Researcher: The target is a CARD domain-containing protein from Characiphysae: MVSVLLLKYLEELGKKEMDKFKWFLGVTFVDKYRVELIQRVRLVDPIADDLKPLIGDEKYANIRSSRTSQDKMRVLYSFLSGGATIKEKFYESLLKNELYLVKDLAG

The starting binder is a nanobody: QVQLQESGGGLVQAGGSLRLSCAASGTIDGLSMTGWYRQAPGKEREFVAAISDVDYTLYADSVKGRFTISRDNAKNTVYLQMNSLKPEDTAVYYCAVIRFRGRRYSAEAYWGQGTQVTVSS

Computed backbone of the complex, before any changes:
């Protein structure tokens, strides 16, 4: 049953609880759609730019030096297993750089 | 459509344990999560725990370390194991499935009818 009160309930949550659900949604998305994202993301270099402060110069260079967008994404994903914070930032970068793709995958 | 049936509530002494079950009939395409919420008399409904369809979990601070949420995909059932129960855990516990649509600010929720948990001192 679709609840008319869902948006009101979510709005009644505090900022801290909303941040937890935002994080939860982001990390779930990037793990669930790993295969599709590797296959379909094209703007990998701008995403790597956004992640550079978290992953550092060496990992950034490894992404940038890969030949195909698919290989760049595989390298990027190898760095995500280390932390939920990186996954959340990756999701935010996807929203910025690949919004149409995010909308298509999330339904 | 999804229909949810909670079970496993009851009366238990403080320090005891209960396991709640949320059996779902039907399936939801896309990104979703299943959660437990609770409401004590005269209080607002509050978040307890959630599990995503890729098994990420989230807990309210008040239940961390005492409650564990889990999922059995073969049975289409989500469980809430509640240990070290306190009188303040007394509430009606509601199962919910939340499906996210296209944007993370647009969602549909499916609620169960609730199961009573009473923890006596």
């Amino acid at each position: 049953m679709v609840s008319v009160l869902l948006l009101k309930y979510l709005e009644e949550l505090g900022k801290k609880e909303m941040d937890k659900f935002k994080w939860f949604l982001g990390v779930t998305f990037v793990d669930k759609y790993r295969v599709e994202l590797i296959q379909r993301v094209r703007l990998v270099d701008p995403i790597a730019d956004d992640l550079k402060p978290l992953i550092g110069d060496e990992k950034y260079a490894n992404i940038r030096s890969s030949r195909t967008s698919q290989d760049k994404m595989r390298v990027l994903y190898s760095f995500l297993s280390g932390g939920a914070t990186i996954k959340e930032k990756f999701y935010e970068s996807l929203l910025k750089n690949e919004l149409y793709l995010v909308k298509d995958l999330a339904g | 459509q999804v229909q949810l049936q909670e079970s496993g509530g009851g009366l238990v002494q403080a320090g005891g344990s209960l396991r709640l079950s949320c059996a779902a009939s039907g399936t939801i395409d896309g990104l979703s999560m299943t959660g437990w919420y609770r409401q004590a008399p005269g209080k607002e409904r509050e978040f307890v725990a959630a599990i995503s369809d890729v098994d990420y979990t989230l807990y309210a601070d008040s239940v961390k370390g005492r409650f564990t949420i889990s999922r059995d995909n073969a049975k289409n059932t989500v469980y809430l194991q509640m240990n070290s129960l306190k009188p303040e855990d007394t509430a009606v516990y509601y199962c919910a499935v939340i499906r996210f649509r296209g944007r993370r600010y647009s969602a549909e929720a499916y609620w169960g009818q609730g199961t009573q948990v009473t923890v006596s001192s």

Where do they meet?

Modeller: All structures and changes in binding here are computed, with no confirmation by measurement. Numbering is sequential along each chain, not an antibody scheme.

The site is mostly helical. The binder's L31 and M33 in CDR1, framework F47, and A50, S52, V54, Y56 and L58 in CDR2 cover a target stretch from K20 to K32. From CDR3, F100 and R104 reach target L25.

Researcher: Which binds more tightly, the A109->D variant or the starting design, our incumbent?

Modeller: The incumbent, by prediction. A109 in CDR3 rests against target L6, and with aspartate there is no reliable placement for the binder. A charge is probably unwelcome beside that leucine.

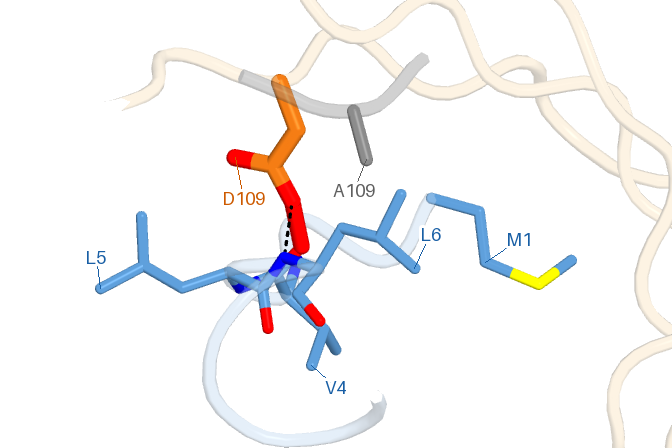
A109->D near target M1, V4, L5 and L6, with the old side chain gray, the new one orange and target residues blue. Only one of the repeated predictions is pictured each time, with dashes for its possible hydrogen bonds; the description keeps to bonds found in a majority of the models.

Researcher: Does binding rise after D55->G?

Modeller: No, predicted binding stays flat, so D55 remains. Neither residue at this CDR2 position keeps a contact with the target, which may be why the side chain is dispensable.

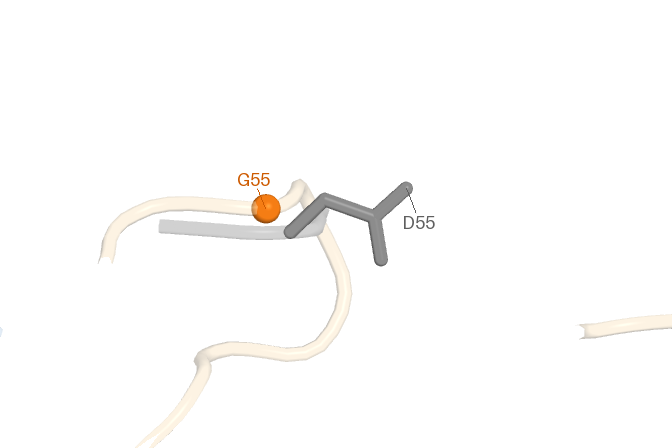
D55->G, with no target residue near enough to draw.

Researcher: Good or bad for binding: G30->D?

Modeller: Bad, as modelled. The backbone of G30 in CDR1 hydrogen-bonds to target K32, while the variant's position is uncertain. Aspartate might seem a natural partner for lysine, but the loop may need glycine's flexibility or small size.

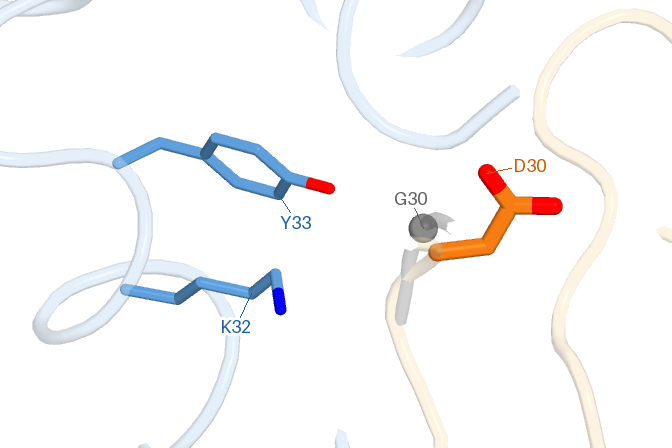
G30->D beside target K32 and Y33.

Researcher: Where does V54->L + G102->S stand relative to the incumbent?

Modeller: Far behind in predicted binding. V54 in CDR2 sits against target T28 and K32, while G102 in CDR3 grazes target K103, A106 and G107. The variant has no dependable pose. Leucine may crowd the helix, but neither substitution can be blamed separately.

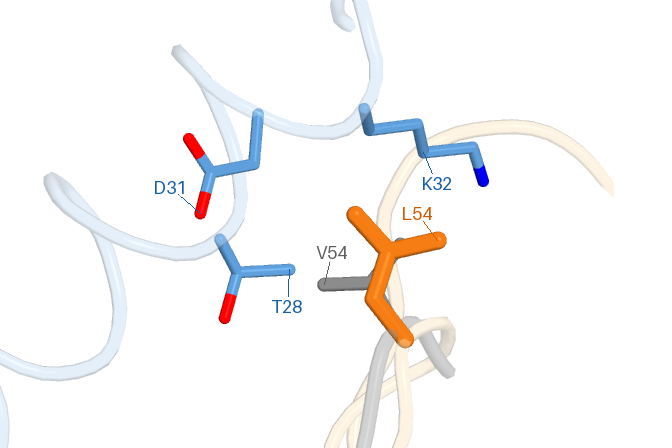
V54->L beside target T28, D31 and K32.

Researcher: Compare R101->N with the incumbent: which binds more tightly?

Modeller: Neither; the predictions look equivalent, and R101 stays. Both residues at this CDR3 position only brush target G107, so there seems little to lose in this pose. A new contact between binder I98 and target L6 brings no evident benefit.

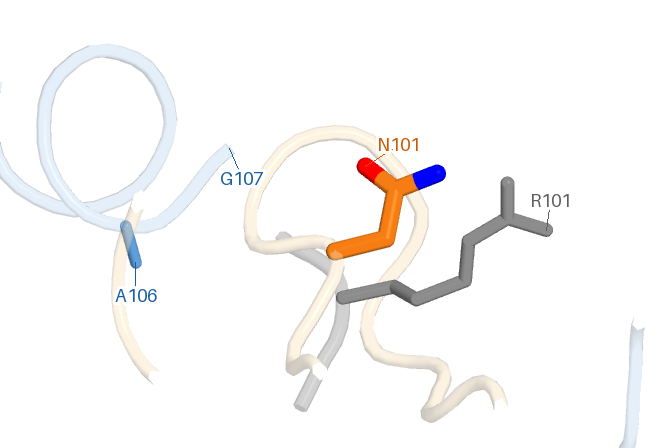
R101->N near target A106 and G107.

Researcher: Determine whether binding rises after R104->N.

Modeller: No, it is computed to stay flat, so R104 is retained. Asparagine gives up arginine's packing against target L25 and Y91. However, the binder shifts, bringing its Y105 onto target L25 and its R103 onto target K103, which may compensate.

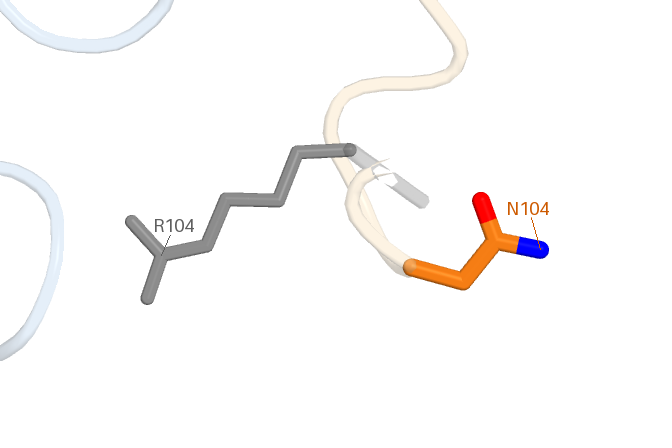
R104->N, with the old binder laid onto the new pose and no target residue close enough to draw.

Researcher: Is Y56->F good or bad for binding?

Modeller: Very bad, by prediction. The binder's Y56 lies against target F24, V27, T28 and D31 and hydrogen-bonds to D31 and K87. Phenylalanine lacks only the hydroxyl, yet no convincing complex emerges. That suggests these polar bonds are an important anchor that the ring alone cannot replace.

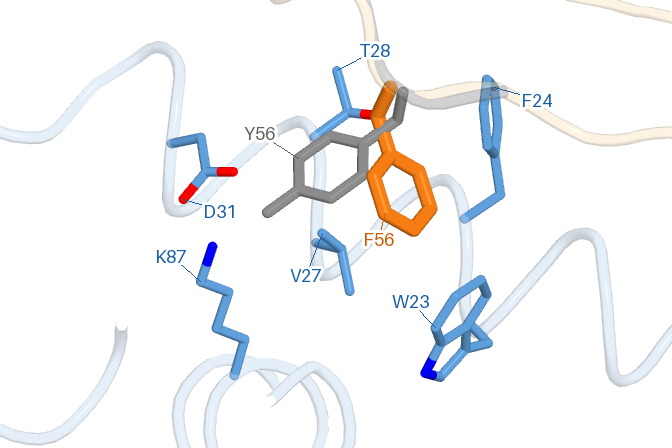
Y56->F among target W23, F24, V27, T28, D31 and K87.

Researcher: Tell me where A50->E stands against the incumbent.

Modeller: Behind it in modelled binding. The methyl group of binder A50 meets target F24, and with glutamate the binder cannot be placed with confidence. A longer, charged side chain probably fits poorly against that aromatic ring.

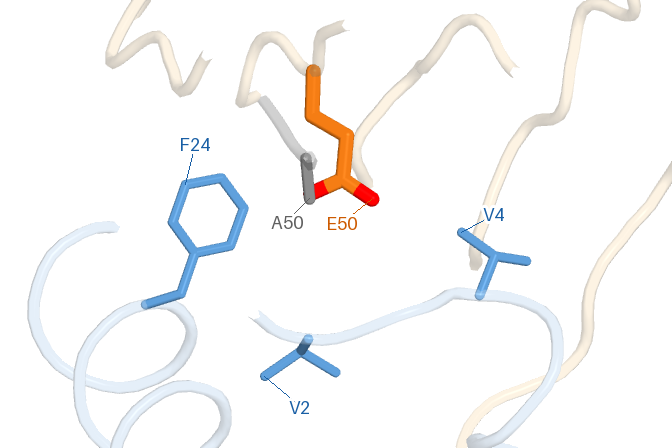
A50->E with target V2, V4 and F24.

Researcher: Which holds the target more tightly, L58->A or the incumbent?

Modeller: The incumbent is expected to. Binder L58 packs against target K20 and F24. The variant's pose is unresolved, but alanine is plausibly too short to supply that nonpolar contact.

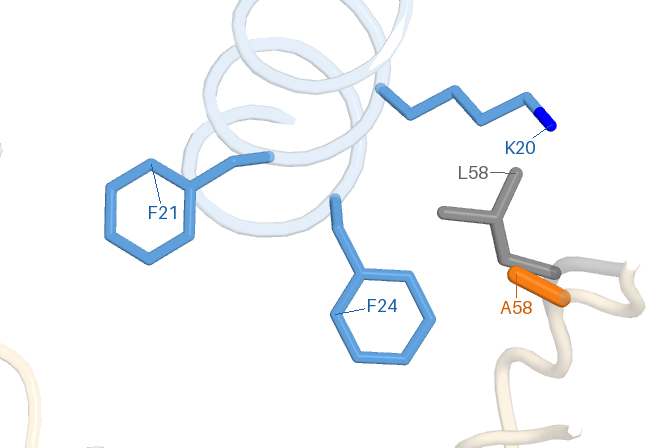
L58->A beside target K20, F21 and F24.

Researcher: Does L31->F raise binding?

Modeller: No, the prediction is flat, and L31 stays. Phenylalanine keeps leucine's contacts with target L25, T28 and F29 and adds A106. The pose shifts, though: binder G30 loses its hydrogen bond to target K32, and binder K64 approaches the like-charged target K20. Gains and costs may cancel.

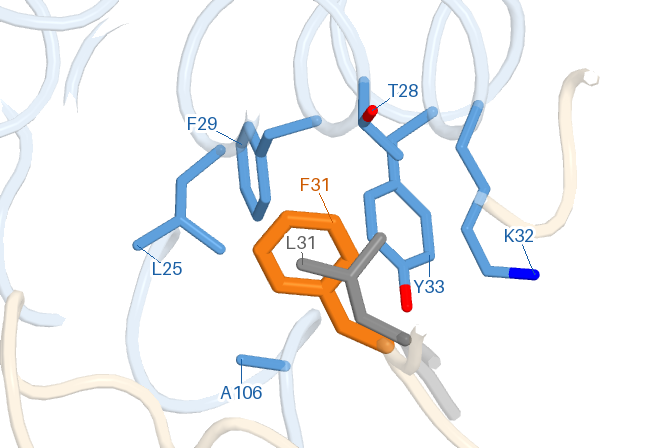
L31->F among target L25, T28, F29, K32, Y33 and A106.

Researcher: Good or bad for binding: G102->L?

Modeller: Good, by prediction, and this variant becomes the incumbent. Where glycine only skimmed the target, leucine packs against its Y9 and A106 and forms a backbone-to-backbone hydrogen bond with A106. The binder shifts: its L31 reaches target A106, its Y56 reaches target W23, and its Y37 bonds to the backbone of target E12, although its A50 leaves target F24. Leucine may help fasten CDR3 to the target's C-terminal end.

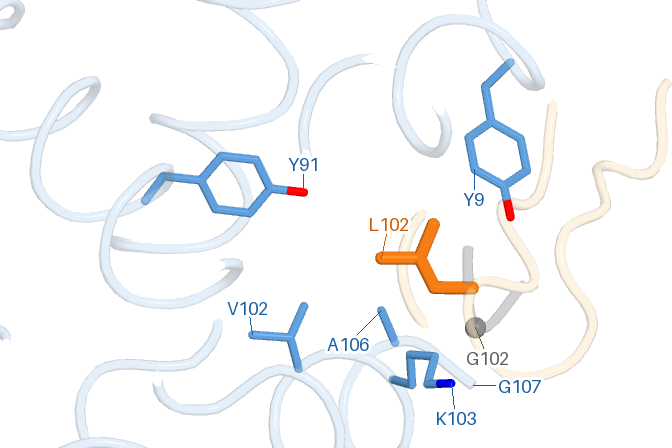
G102->L with target Y9, Y91, V102, K103, A106 and G107.

Researcher: Where does R101->T stand relative to this incumbent?

Modeller: Behind it, as computed. Binder R101 now has a backbone hydrogen bond to target Y9, whereas threonine merely grazes target G107. The pose moves, and the new contacts of binder L31, Y37 and Y56 disappear. Since asparagine is tolerated in the starting design, either this position matters more in the new pose or threonine's branching disturbs the loop.

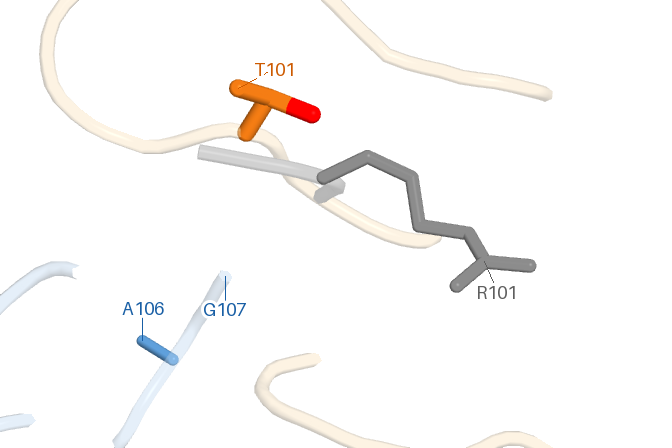
R101->T near target A106 and G107.

Researcher: Compare A107->W with the incumbent: which binds more tightly?

Modeller: The incumbent does, in the predictions. A107 in CDR3 touches target Y9, while tryptophan instead meets target L7, L10, M18, F21, K22 and L25. The binder shifts, and its L31, Y37 and Y56 lose those same contacts. The large ring appears to find room at the expense of the surrounding fit.

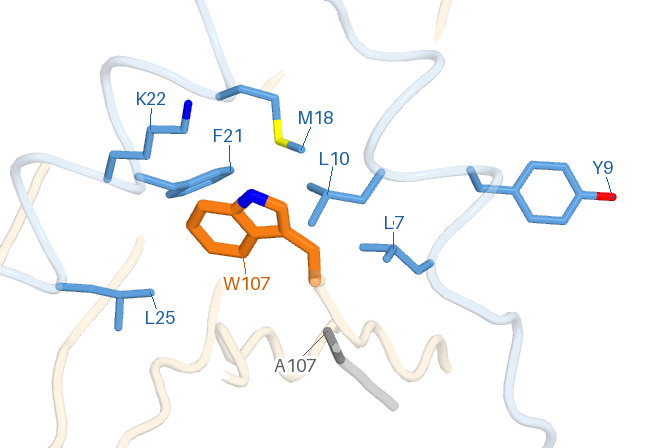
A107->W among target L7, Y9, L10, M18, F21, K22 and L25.

Researcher: Determine whether binding rises after L102->Y.

Modeller: No, predicted binding falls. Tyrosine lies against target V2, L6, K103 and A106, but lacks leucine's Y9 contact and backbone bond to A106. Binder Y37, Y56 and F100 also lose their contacts with target E12, W23 and Y9, respectively. The ring may be too bulky to let the backbones pair.

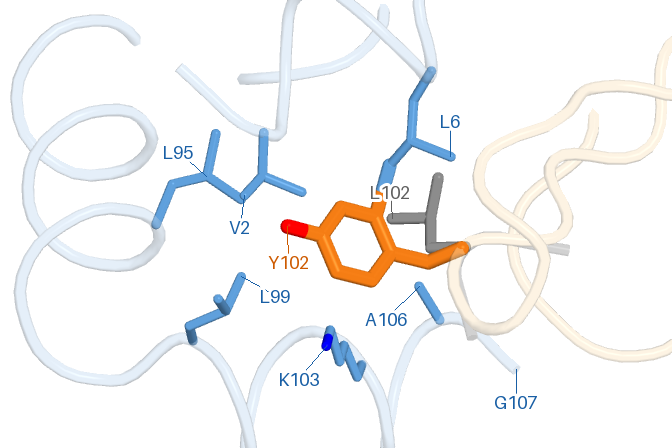
L102->Y with target V2, L6, L95, L99, K103, A106 and G107.

Researcher: Is F100->E good or bad for binding?

Modeller: Bad, with a large predicted loss. Binder F100 nestles against target Y9, F21 and L25, whereas glutamate makes only glancing contacts. The backbone bond from binder L102 to target A106 goes too, along with contacts from binder L31 and Y37. A carboxylate is probably a poor match for this hydrophobic patch, and it may unsettle the neighbouring loop residues.

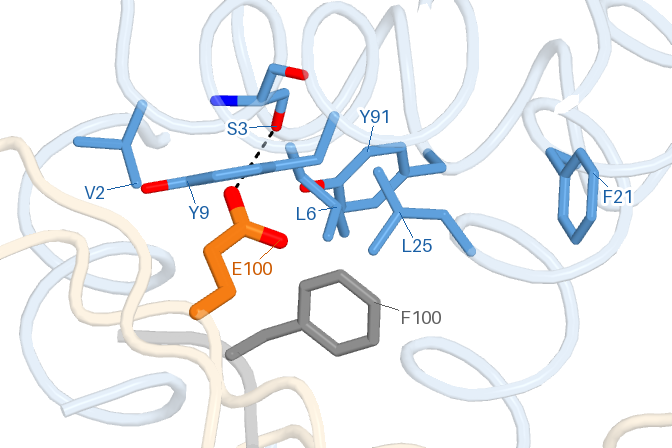
F100->E with target residues including L6, Y9, F21, L25 and Y91.

Researcher: Where does D29->N + Y105->G stand against the incumbent?

Modeller: Ahead in predicted binding, so both substitutions are carried forward. Position 29 in CDR1 has no lasting target contact either way. Binder Y105 packs against target L5, K8 and K103 and hydrogen-bonds to K103, while glycine just brushes L5 and L6. Binder F100 and L102 also leave target Y9, and binder Y37 loses its bond to target E12. These losses do not explain the gain, and neither substitution can be credited alone.

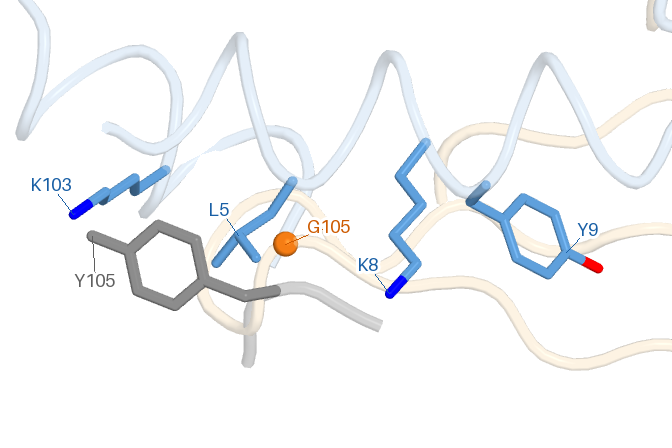
Y105->G near target L5, K8, Y9 and K103.

Researcher: Which binds more tightly, S52->T + Y56->N or the incumbent?

Modeller: The incumbent, as modelled. Threonine keeps serine's packing against target F24 and T28 but loses the hydrogen bond to T28. Asparagine bonds to target T28 and D31 and touches F24, but gives up tyrosine's broader packing and its bond to K87. Elsewhere, despite some new packing, binder D53 stops resting on target K32, and binder E44 nears the like-charged target E12. Losing the tyrosine is a plausible cause, though the two substitutions are not separated.

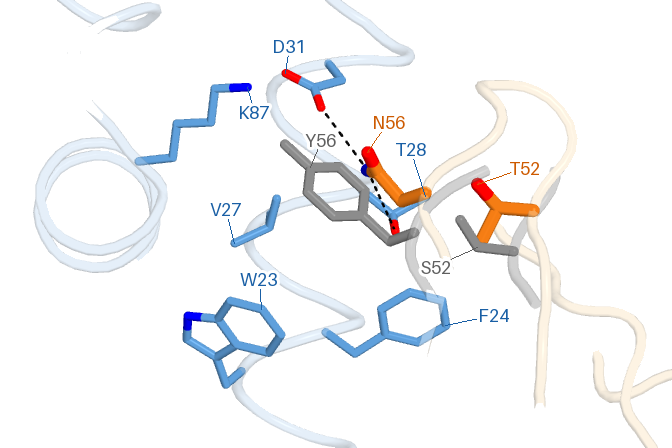
S52->T + Y56->N among target W23, F24, V27, T28, D31 and K87.

Researcher: Does binding rise after A107->I?

Modeller: Yes, it is predicted to rise, making this variant the incumbent. Isoleucine keeps alanine's contact with target Y9 and extends to E12 and L13, while binder Y59 gains a backbone hydrogen bond to target K20. It seems large enough to fill the space along the helix without displacing the binder as tryptophan does.

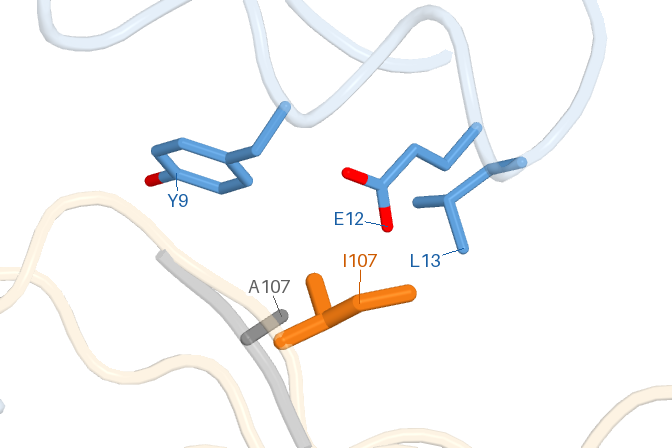
A107->I beside target Y9, E12 and L13.

Researcher: Good or bad for binding: I28->S?

Modeller: Neither, by prediction, so I28 stays. This CDR1 position holds no persistent target contact with either side chain. Binder V54 picks up target D31, to no apparent effect.

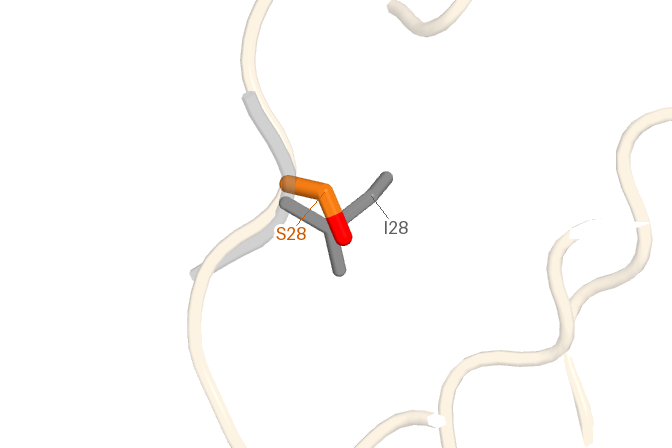
I28->S, with no target residue near enough to show.

Researcher: Which design is best overall?

Modeller: The one carrying D29->N + G102->L + Y105->G + A107->I. It is predicted to bind far better than the start, with a confidently modelled interface. Its sequence is: QVQLQESGGGLVQAGGSLRLSCAASGTINGLSMTGWYRQAPGKEREFVAAISDVDYTLYADSVKGRFTISRDNAKNTVYLQMNSLKPEDTAVYYCAVIRFRLRRGSIEAYWGQGTQVTVSS

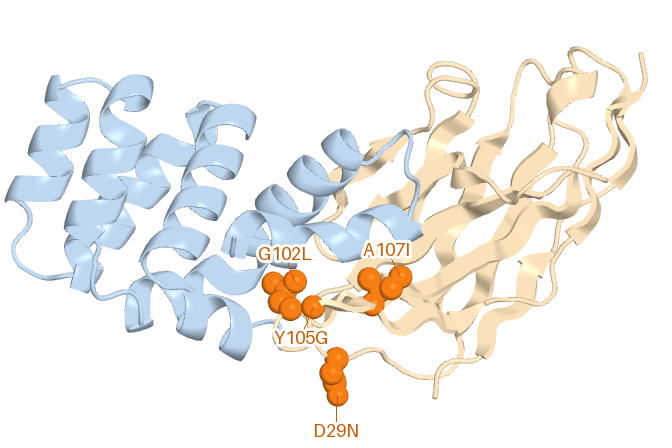
The whole final complex, with the target pale blue, the binder pale orange and side chains that differ from the start as orange spheres.

Researcher: What does this target want from a binder?

Modeller: The predictions favor nonpolar cover over target F21, F24, L25 and F29, with polar anchors alongside. In CDR2, that means a small A50, leucine's reach at 58 and especially tyrosine at 56, whose hydroxyl can bond to target D31 and K87. Binder S52 bonds to target T28, and binder D53 forms a salt bridge with target K32, though neither is varied alone. In CDR1, glycine is preferred to aspartate at 30, while 31 accepts leucine or phenylalanine.

In CDR3, they favor phenylalanine at 100, which ends up against target L10, L13 and L25, and arginine over threonine at 101, beside target G107. Medium-sized aliphatic side chains suit two further positions: leucine at 102, pairing its backbone with target A106, and isoleucine at 107, against target Y9, E12 and L13.

They disfavor acidic residues facing hydrophobic surface at binder positions 50, 100 and 109, bulky aromatics at 102 and 107, shortening L58 and removing the hydroxyl of Y56.